Side-chain swaps in a minibinder against a Bartonella protein

The target is the beta-lactamase hydrolase-like protein phosphatase-like domain-containing protein from Bartonella, possibly just one domain of it: MKLRQIEDDVFVSNQIDITHMQTLVDAGIKTIICNRPDKEDPNQPDFSTIQEAAQHHGIQAYYVPVVPPTIEQSSVEAMRQILTTASYPILAYCNYGIRSVHLYHLARP

The starting binder is a helical minibinder of 89 residues: GGFEEVRAESYRLMRATYLPSLPSAKLVVELFEEMNDEERADMFIDNFREPYKEMMKRYGGLSEKEAKKAIVKAVKEFMAEVKRLLAAQ

The two are predicted to dock like this:
Amino acid sequence: MKLRQIEDDVFVSNQIDITHMQTLVDAGIKTIICNRPDKEDPNQPDFSTIQEAAQHHGIQAYYVPVVPPTIEQSSVEAMRQILTTASYPILAYCNYGIRSVHLYHLARP
Amino acid sequence: GGFEEVRAESYRLMRATYLPSLPSAKLVVELFEEMNDEERADMFIDNFREPYKEMMKRYGGLSEKEAKKAIVKAVKEFMAEVKRLLAAQ
């Protein structure tokens, strides 16, 4: 896991798995946003597995998938709503972090 | 062939996708800077899966290894362009 801070209380990363949850708790993460559609790669954790593990650690998880390189306006709006209402700090992740960075910039308040 | 065509198309895709927002392009470049060349090629392919499949179909004589080298060259050119644009502000 390569966690990168892109603004105050906003982080992006590559793909996470359930073994990373304690590290995210220790970093103070309150919200996770998955920007990677399920089933892109055979070894990819399903979002539901990540969400379940996050809930056990008191972290809220949201699913806003992006099929790159395009970003649908509905995804921008969903992301913006989460960024406005969720508890910070926030982590957004995808496979390499780049979709999450791009979507965050389009959606940030 | 195909090396130059893959390089040029990959460069154009990144420009078209990220340069409309220079602050977004800056963050993309920062991610690429933390990667080695293999990771850069893999990240490009992950983000341009359908264009990549079409390039490999069109330039079928080019191996995946050669295509990745062309992509890495395009990534480095894109990074240099964004840095120039940021420096001109």
């Amino acid at each position: 896991m390569k966690l990168r801070q892109i603004e105050d209380d906003v982080f992006v990363s590559n793909q996470i798995d359930i073994t990373h949850m304690q590290t995210l708790v220790d970093a103070g993460i309150k919200t996770i946003i998955c920007n990677r559609p399920d089933k892109e790669d055979p070894n990819q954790p399903d979002f539901s597995t990540i969400q379940e593990a996050a809930q056990h650690h008191g972290i809220q998880a949201y699913y806003v998938p992006v099929v790159p390189p395009t970003i649908e306006q509905s995804s921008v709006e969903a992301m913006r709503q989460i960024l406005t209402t969720a508890s910070y700090p926030i982590l957004a992740y995808c496979n390499y972090g780049i979709r999450s960075v791009h979507l965050y910039h389009l959606a940030r308040p | 062939g195909g090396f130059e065509e893959v390089r040029a198309e990959s460069y154009r895709l990144m420009r078209a996708t990220y340069l409309p927002s220079l602050p977004s392009a800056k963050l993309v470049v920062e991610l690429f800077e933390e990667m080695n060349d293999e990771e850069r090629a893999d990240m490009f392919i992950d983000n341009f899966r359908e264009p990549y499949k079409e390039m490999m179909k069109r330039y079928g004589g080019l191996s995946e290894k050669e295509a990745k080298k062309a992509i890495v060259k395009a990534v480095k050119e894109f990074m240099a362009e964004v840095k120039r644009l940021l420096a001109a502000q």

The site on the target centres on a helix bearing Ile98, Arg99, Val101, His102 and His105. Loops contribute Asn95, Tyr96, Pro68, Pro69 and the charged Lys2, Arg36, Glu40 and Asp41, while strands supply Arg4, Ile6 and Val12.

None of these binders has been made or tested, so every structure and binding effect is a prediction. Each design is compared with the parent sequence, meaning the best one so far.

Which way does predicted affinity move with D42I and N47V together? Sharply downward. Binder position 42 only grazes the target's Tyr96 before and after, and Val47 rests on the target's Pro68 as Asn47 does. Elsewhere, binder Arg49 loses a hydrogen bond to the backbone of target Glu40. Both swaps put beta-branched residues into helix 3, which may strain it, but their effects cannot be separated.

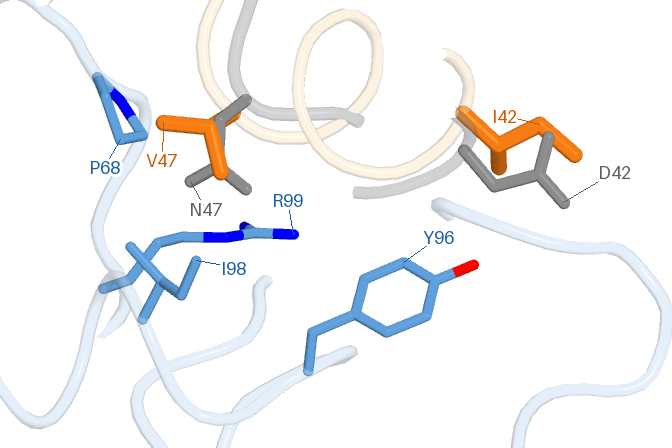
N47V and D42I near target Pro68, Tyr96, Ile98 and Arg99, with old side chains gray, new ones orange and target residues blue. Only one of the repeated predictions is pictured each time, with dashes for its possible hydrogen bonds; the text goes by what most predictions agree on, which may be fewer bonds.

Is the T17L variant a weaker or stronger partner for the target? Neither, according to the prediction. Thr17, in the binder's first helix, just brushes the target's Pro69 and His102, and the longer leucine settles against both. That extra contact brings no evident benefit, so threonine stays.

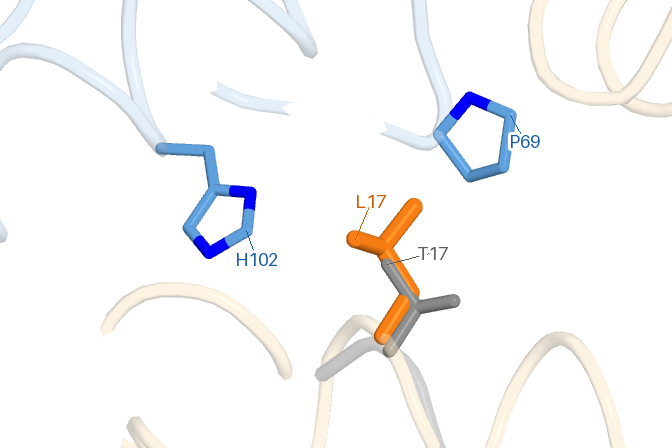
T17L beside target Pro69 and His102.

What happens to affinity when N47H is introduced into the binder? It is predicted to fall. Asn47, in binder helix 3, lies against the target's Pro68, while histidine also reaches Pro69 and Ile98. The ring touches more of the target, but it may be an awkward shape for this space.

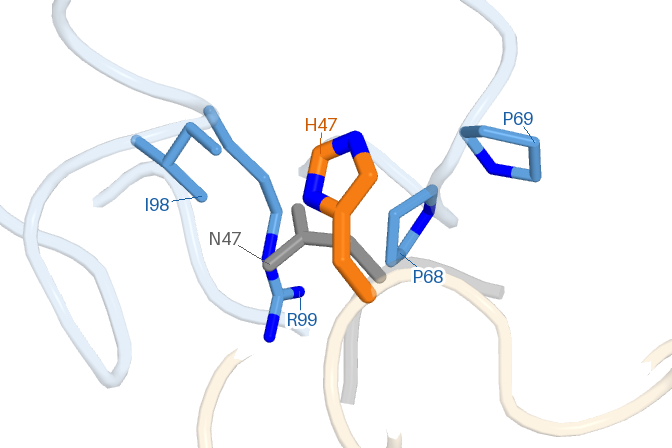
N47H among target Pro68, Pro69, Ile98 and Arg99.

Can the D46E variant out-bind the parent sequence? No, it is expected to fall short. Asp46, in binder helix 3, forms a salt bridge with the target's Arg99, hydrogen-bonds to Asn95 and leans on Tyr96. Glutamate keeps all of this, but binder Arg49 loses its hydrogen bond to target Glu40, and binder Pro23 leaves target His105. The longer acid may preserve its own pairings by displacing other parts of the binder.

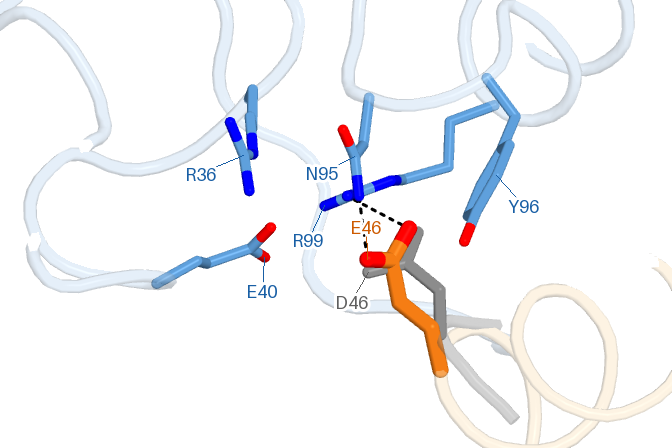
D46E with target Arg36, Glu40, Asn95, Tyr96 and Arg99.

True or false: compared with the parent sequence, D42Y plus R49N changes binding very little. False; predicted binding deteriorates. Binder Tyr42 makes fuller contact with the target's Tyr96 than aspartate does. In binder helix 4, however, Asn49 gives up arginine's salt bridge to target Asp41 and its hydrogen bond to Glu40. Either swap could be responsible.

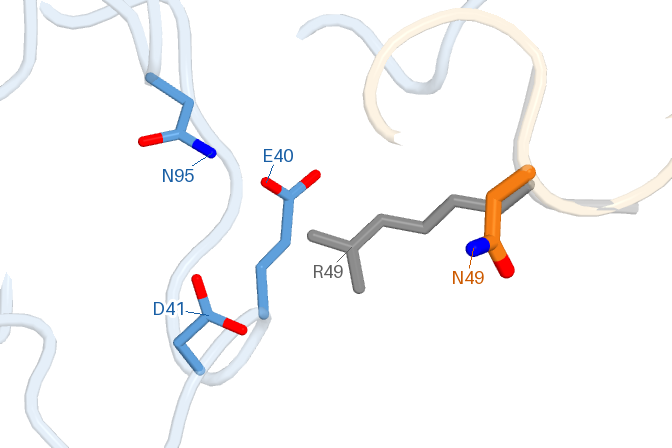
R49N near target Glu40, Asp41 and Asn95.

Does L27N raise binding? It does, in the prediction. Leu27, in binder helix 2, touches the target's Val101. Asparagine keeps that contact, adds target Ile6 and hydrogen-bonds to His105, while binder Ser24 and Thr17 gain hydrogen bonds with target His102. A small amide plausibly suits a spot where nonpolar surface meets a histidine. L27N is carried forward.

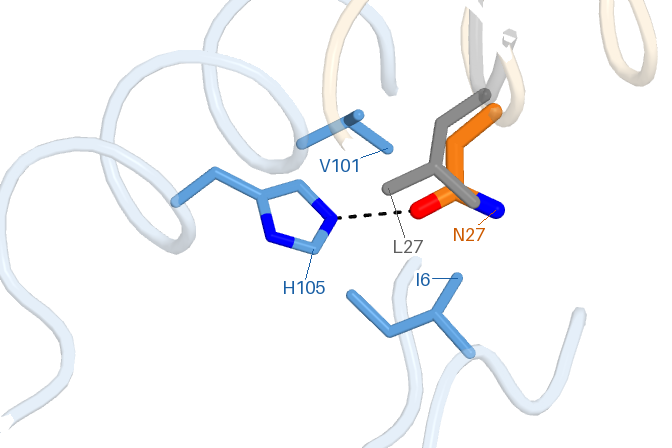
L27N beside target Ile6, Val101 and His105.

In which direction does D46L send the computed affinity? Downward, by a large margin. The binder's leucine still lies against target Asn95 and Tyr96 and also touches Glu40, but it can neither pair with Arg99 nor hydrogen-bond to Asn95. Those polar bonds seem to be worth much more than any relief from having an acid near the target's Glu40 and Asp41.

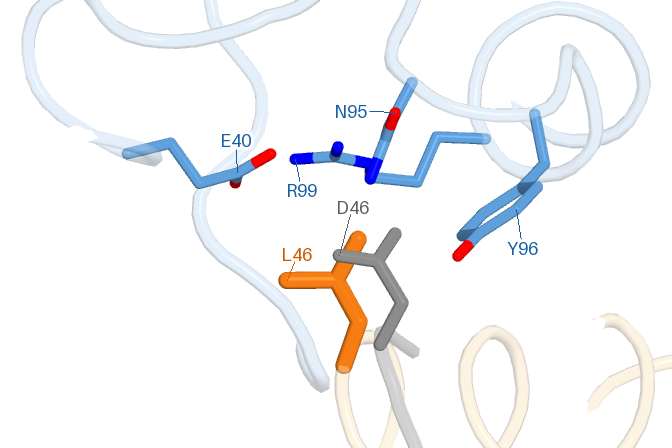
D46L with target Glu40, Asn95, Tyr96 and Arg99.

Is the variant carrying S21I and R40K a weaker or stronger partner? Stronger, the prediction suggests. Ser21, in a binder loop, only skims target His105 in the parent sequence, whereas isoleucine covers both His102 and His105. Binder Ser24 moves its hydrogen bond from target His102 to His105, and binder Phe32 meets target Ile98. Position 40, in binder helix 3, has no lasting target contact with either residue, so S21I is the likelier cause, though it is not tried alone. Both swaps join the parent sequence.

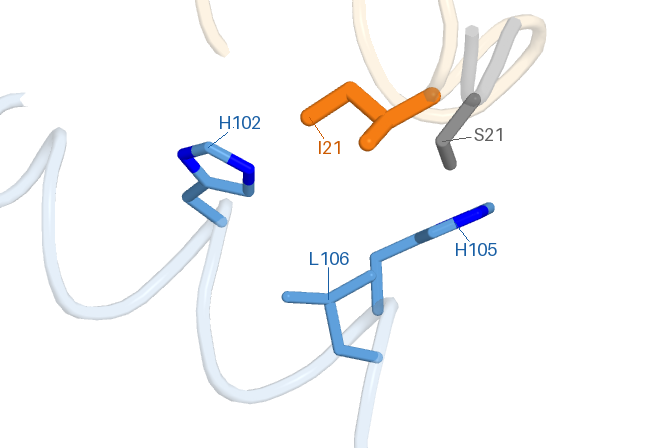
S21I beside target His102, His105 and Leu106.

What becomes of affinity when M43H and D46N enter the binder together? Modelled affinity falls. In binder helix 3, His43 touches the target's Tyr96 and Ile98, as methionine does. Asn46, though, abandons target Asn95, Tyr96 and Arg99 and merely grazes Pro68, and binder Arg49 loses its salt bridge to target Asp41. The missing charge at position 46 is a reasonable suspect, but His43 may contribute.

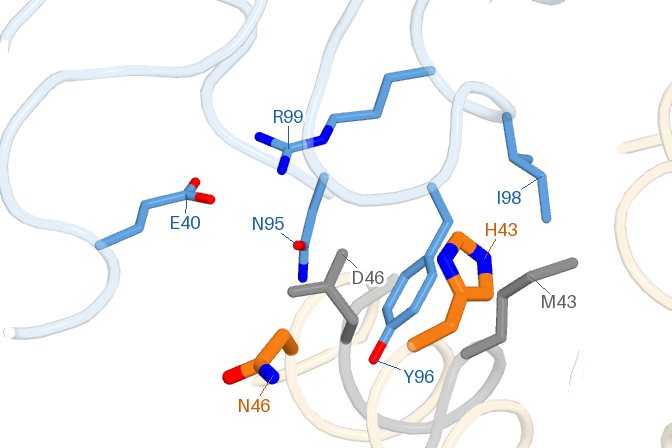
D46N and M43H with target Glu40, Asn95, Tyr96, Ile98 and Arg99.

Can the F48H variant bind more tightly than the parent sequence? No, its predicted binding is weaker. From the binder loop after helix 3, either ring sits on the target's Pro69, but with histidine the neighbouring binder Asn47 loses touch with target Ile98. The more polar ring may settle differently and disturb its neighbour.

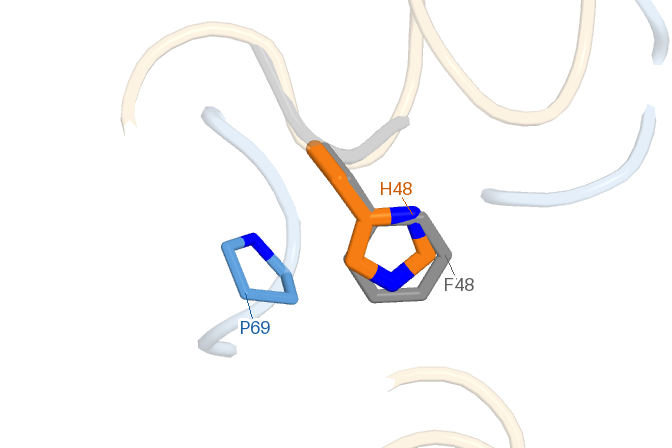
F48H next to target Pro69.

True or false: M43A makes little difference to binding. False; predicted binding improves. Binder Met43 spans the target's Tyr96 and Ile98, while alanine reaches only Tyr96. Meanwhile, binder Val28 gains contact with target Val101, and binder Ser24 gains a hydrogen bond to target Arg108. Removing a long, flexible side chain may let helix 2 seat more comfortably. M43A is kept.

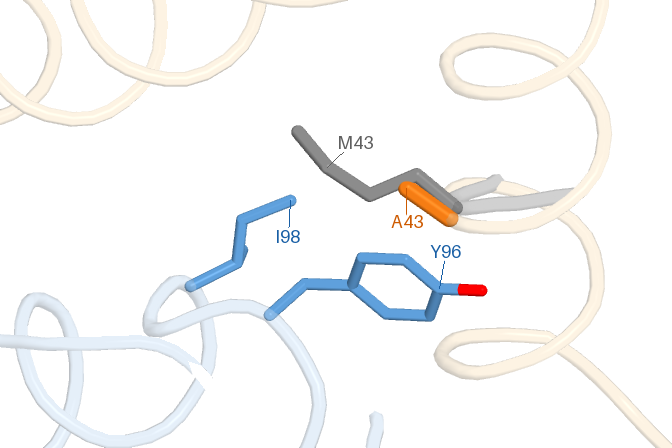
M43A beside target Tyr96 and Ile98.

Does K76H raise binding? It doesn't; computed binding is flat. Position 76, in binder helix 5, makes no sustained contact with the target as lysine or histidine. Some contacts rearrange around the target's His102 and His105, with no evident net effect, and lysine stays.

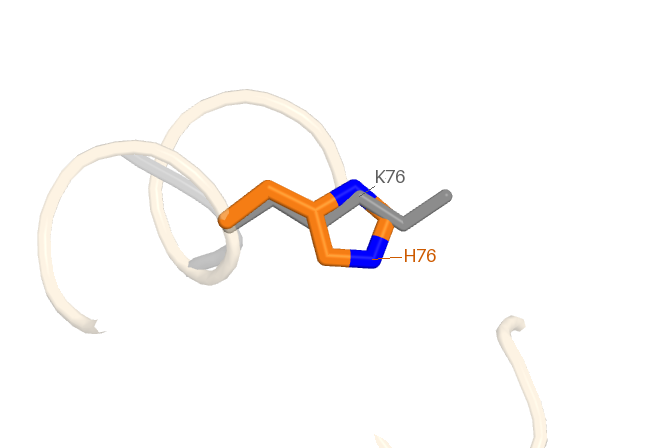
K76H, with no target residue near enough to be drawn.

Where does predicted affinity go with R49I? Nowhere; it stays about level. Binder Arg49 pairs with the target's Asp41 but also sits near the positive Arg36, and isoleucine engages neither. An attraction and a repulsion may be cancelling, which would make this salt bridge less valuable than it looks. The parent sequence keeps arginine.

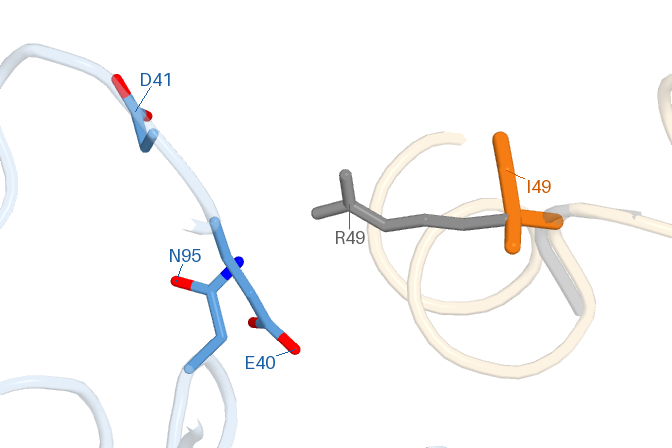
R49I near target Glu40, Asp41 and Asn95.

Does F48S make the binder a weaker or stronger partner? Apparently neither, as modelled. Serine retains only a trace of phenylalanine's contact with the target's Pro69, so the ring seems dispensable, although the swap is not adopted. The earlier setback with histidine, on a different parent sequence, may therefore reflect histidine's own fit more than the loss of phenylalanine.

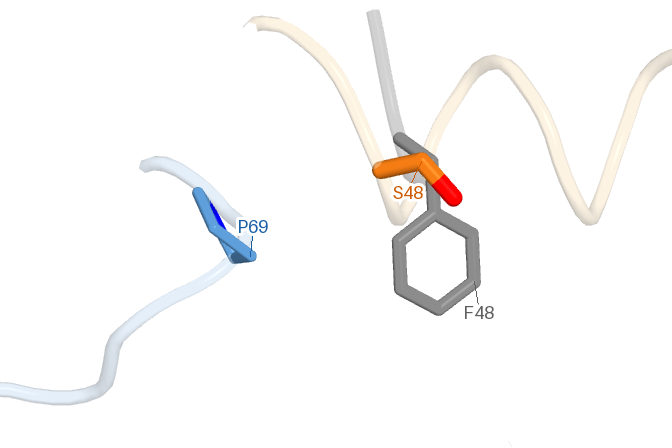
F48S next to target Pro69.

What happens to affinity when Y18F and S24L are combined? It is predicted to hold steady. In binder helix 1, Phe18 meets the target's Ile98 just as tyrosine does. In helix 2, Leu24 trades serine's hydrogen bonds to target His105 and Arg108 for contact across Val101, His102 and His105. Binder Asn27 gains a hydrogen bond to target His105, while binder Ile21 leaves both histidines. Gains and losses seem to balance, and neither swap is kept.

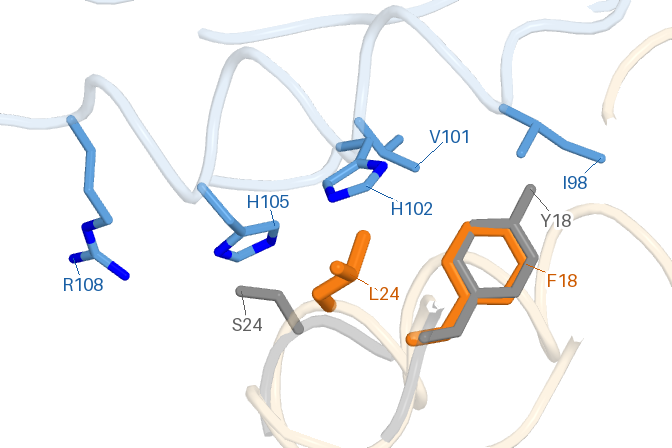
S24L and Y18F with target Ile98, Val101, His102, His105 and Arg108.

Can a design with D46I and N47F out-bind the parent sequence? No, it falls short in the prediction. Binder Ile46 still touches the target's Asn95 and Tyr96 but forfeits the polar bonds to Asn95 and Arg99. Binder Phe47 spreads over target Pro68, Pro69 and Arg99, while binder Phe48 loses its hold on Pro69. The result agrees with the single swaps at these positions, though each one's share is unknown.

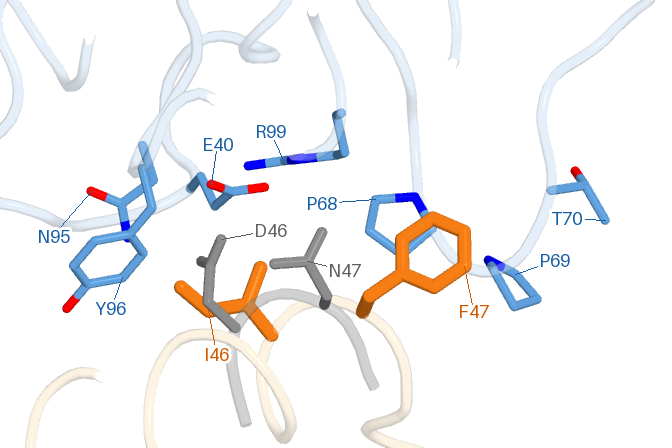
D46I and N47F among target Pro68, Pro69, Asn95, Tyr96 and Arg99.

True or false: S24L on its own leaves binding nearly unchanged. False; binding is predicted to worsen. The binder's leucine rests against target His105 and Arg108 but cannot reproduce serine's hydrogen bonds to them. Since the same swap is tolerated alongside Y18F, where leucine lies differently, Phe18 may allow an arrangement that makes up for the loss.

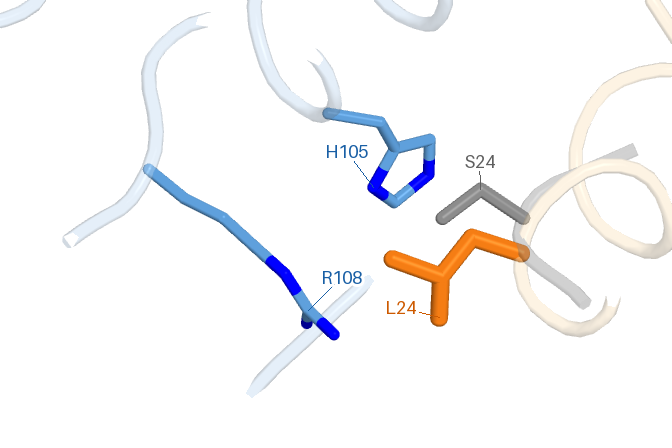
S24L beside target His105 and Arg108.

The best design overall carries S21I, L27N, R40K and M43A, and is predicted to bind far better than the starting binder, with a confidently modelled interface: GGFEEVRAESYRLMRATYLPILPSAKNVVELFEEMNDEEKADAFIDNFREPYKEMMKRYGGLSEKEAKKAIVKAVKEFMAEVKRLLAAQ

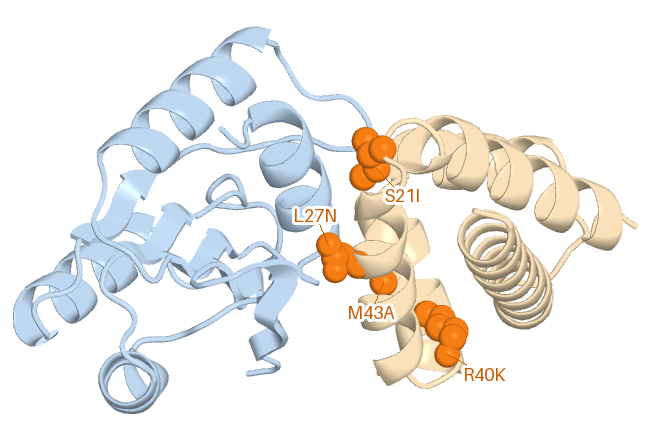
The whole final complex, with the target pale blue, the binder pale orange and side chains that differ from the start as orange spheres.

Against this target, the predictions favor aspartate at binder position 46, where it engages the target's Arg99 and Asn95. Both length and chemistry appear to matter, since glutamate does worse and leucine far worse. They also favor compact polar residues in the binder: asparagine at 47 against target Pro68, asparagine at 27 by Ile6 and Val101, and serine at 24 for hydrogen bonds to His105 and Arg108. Alanine is preferred to methionine at binder position 43, and isoleucine at 21 probably helps by covering the target's histidines.

Around these, binder Tyr18, Val28, Leu31 and Phe32 enclose target Ile98, and binder Met35 lies on target Tyr96. The binder's Glu30 and Glu34 pair with target Arg4, and its Glu39 with target Lys2, although no swap tests any of these residues alone. Binder positions 17, 48, 49 and 76 each tolerate at least one replacement. The predictions argue against replacing the binder's Asp46, enlarging Asn47, putting histidine at 48 or giving up the hydrogen bonds of Ser24 without compensation.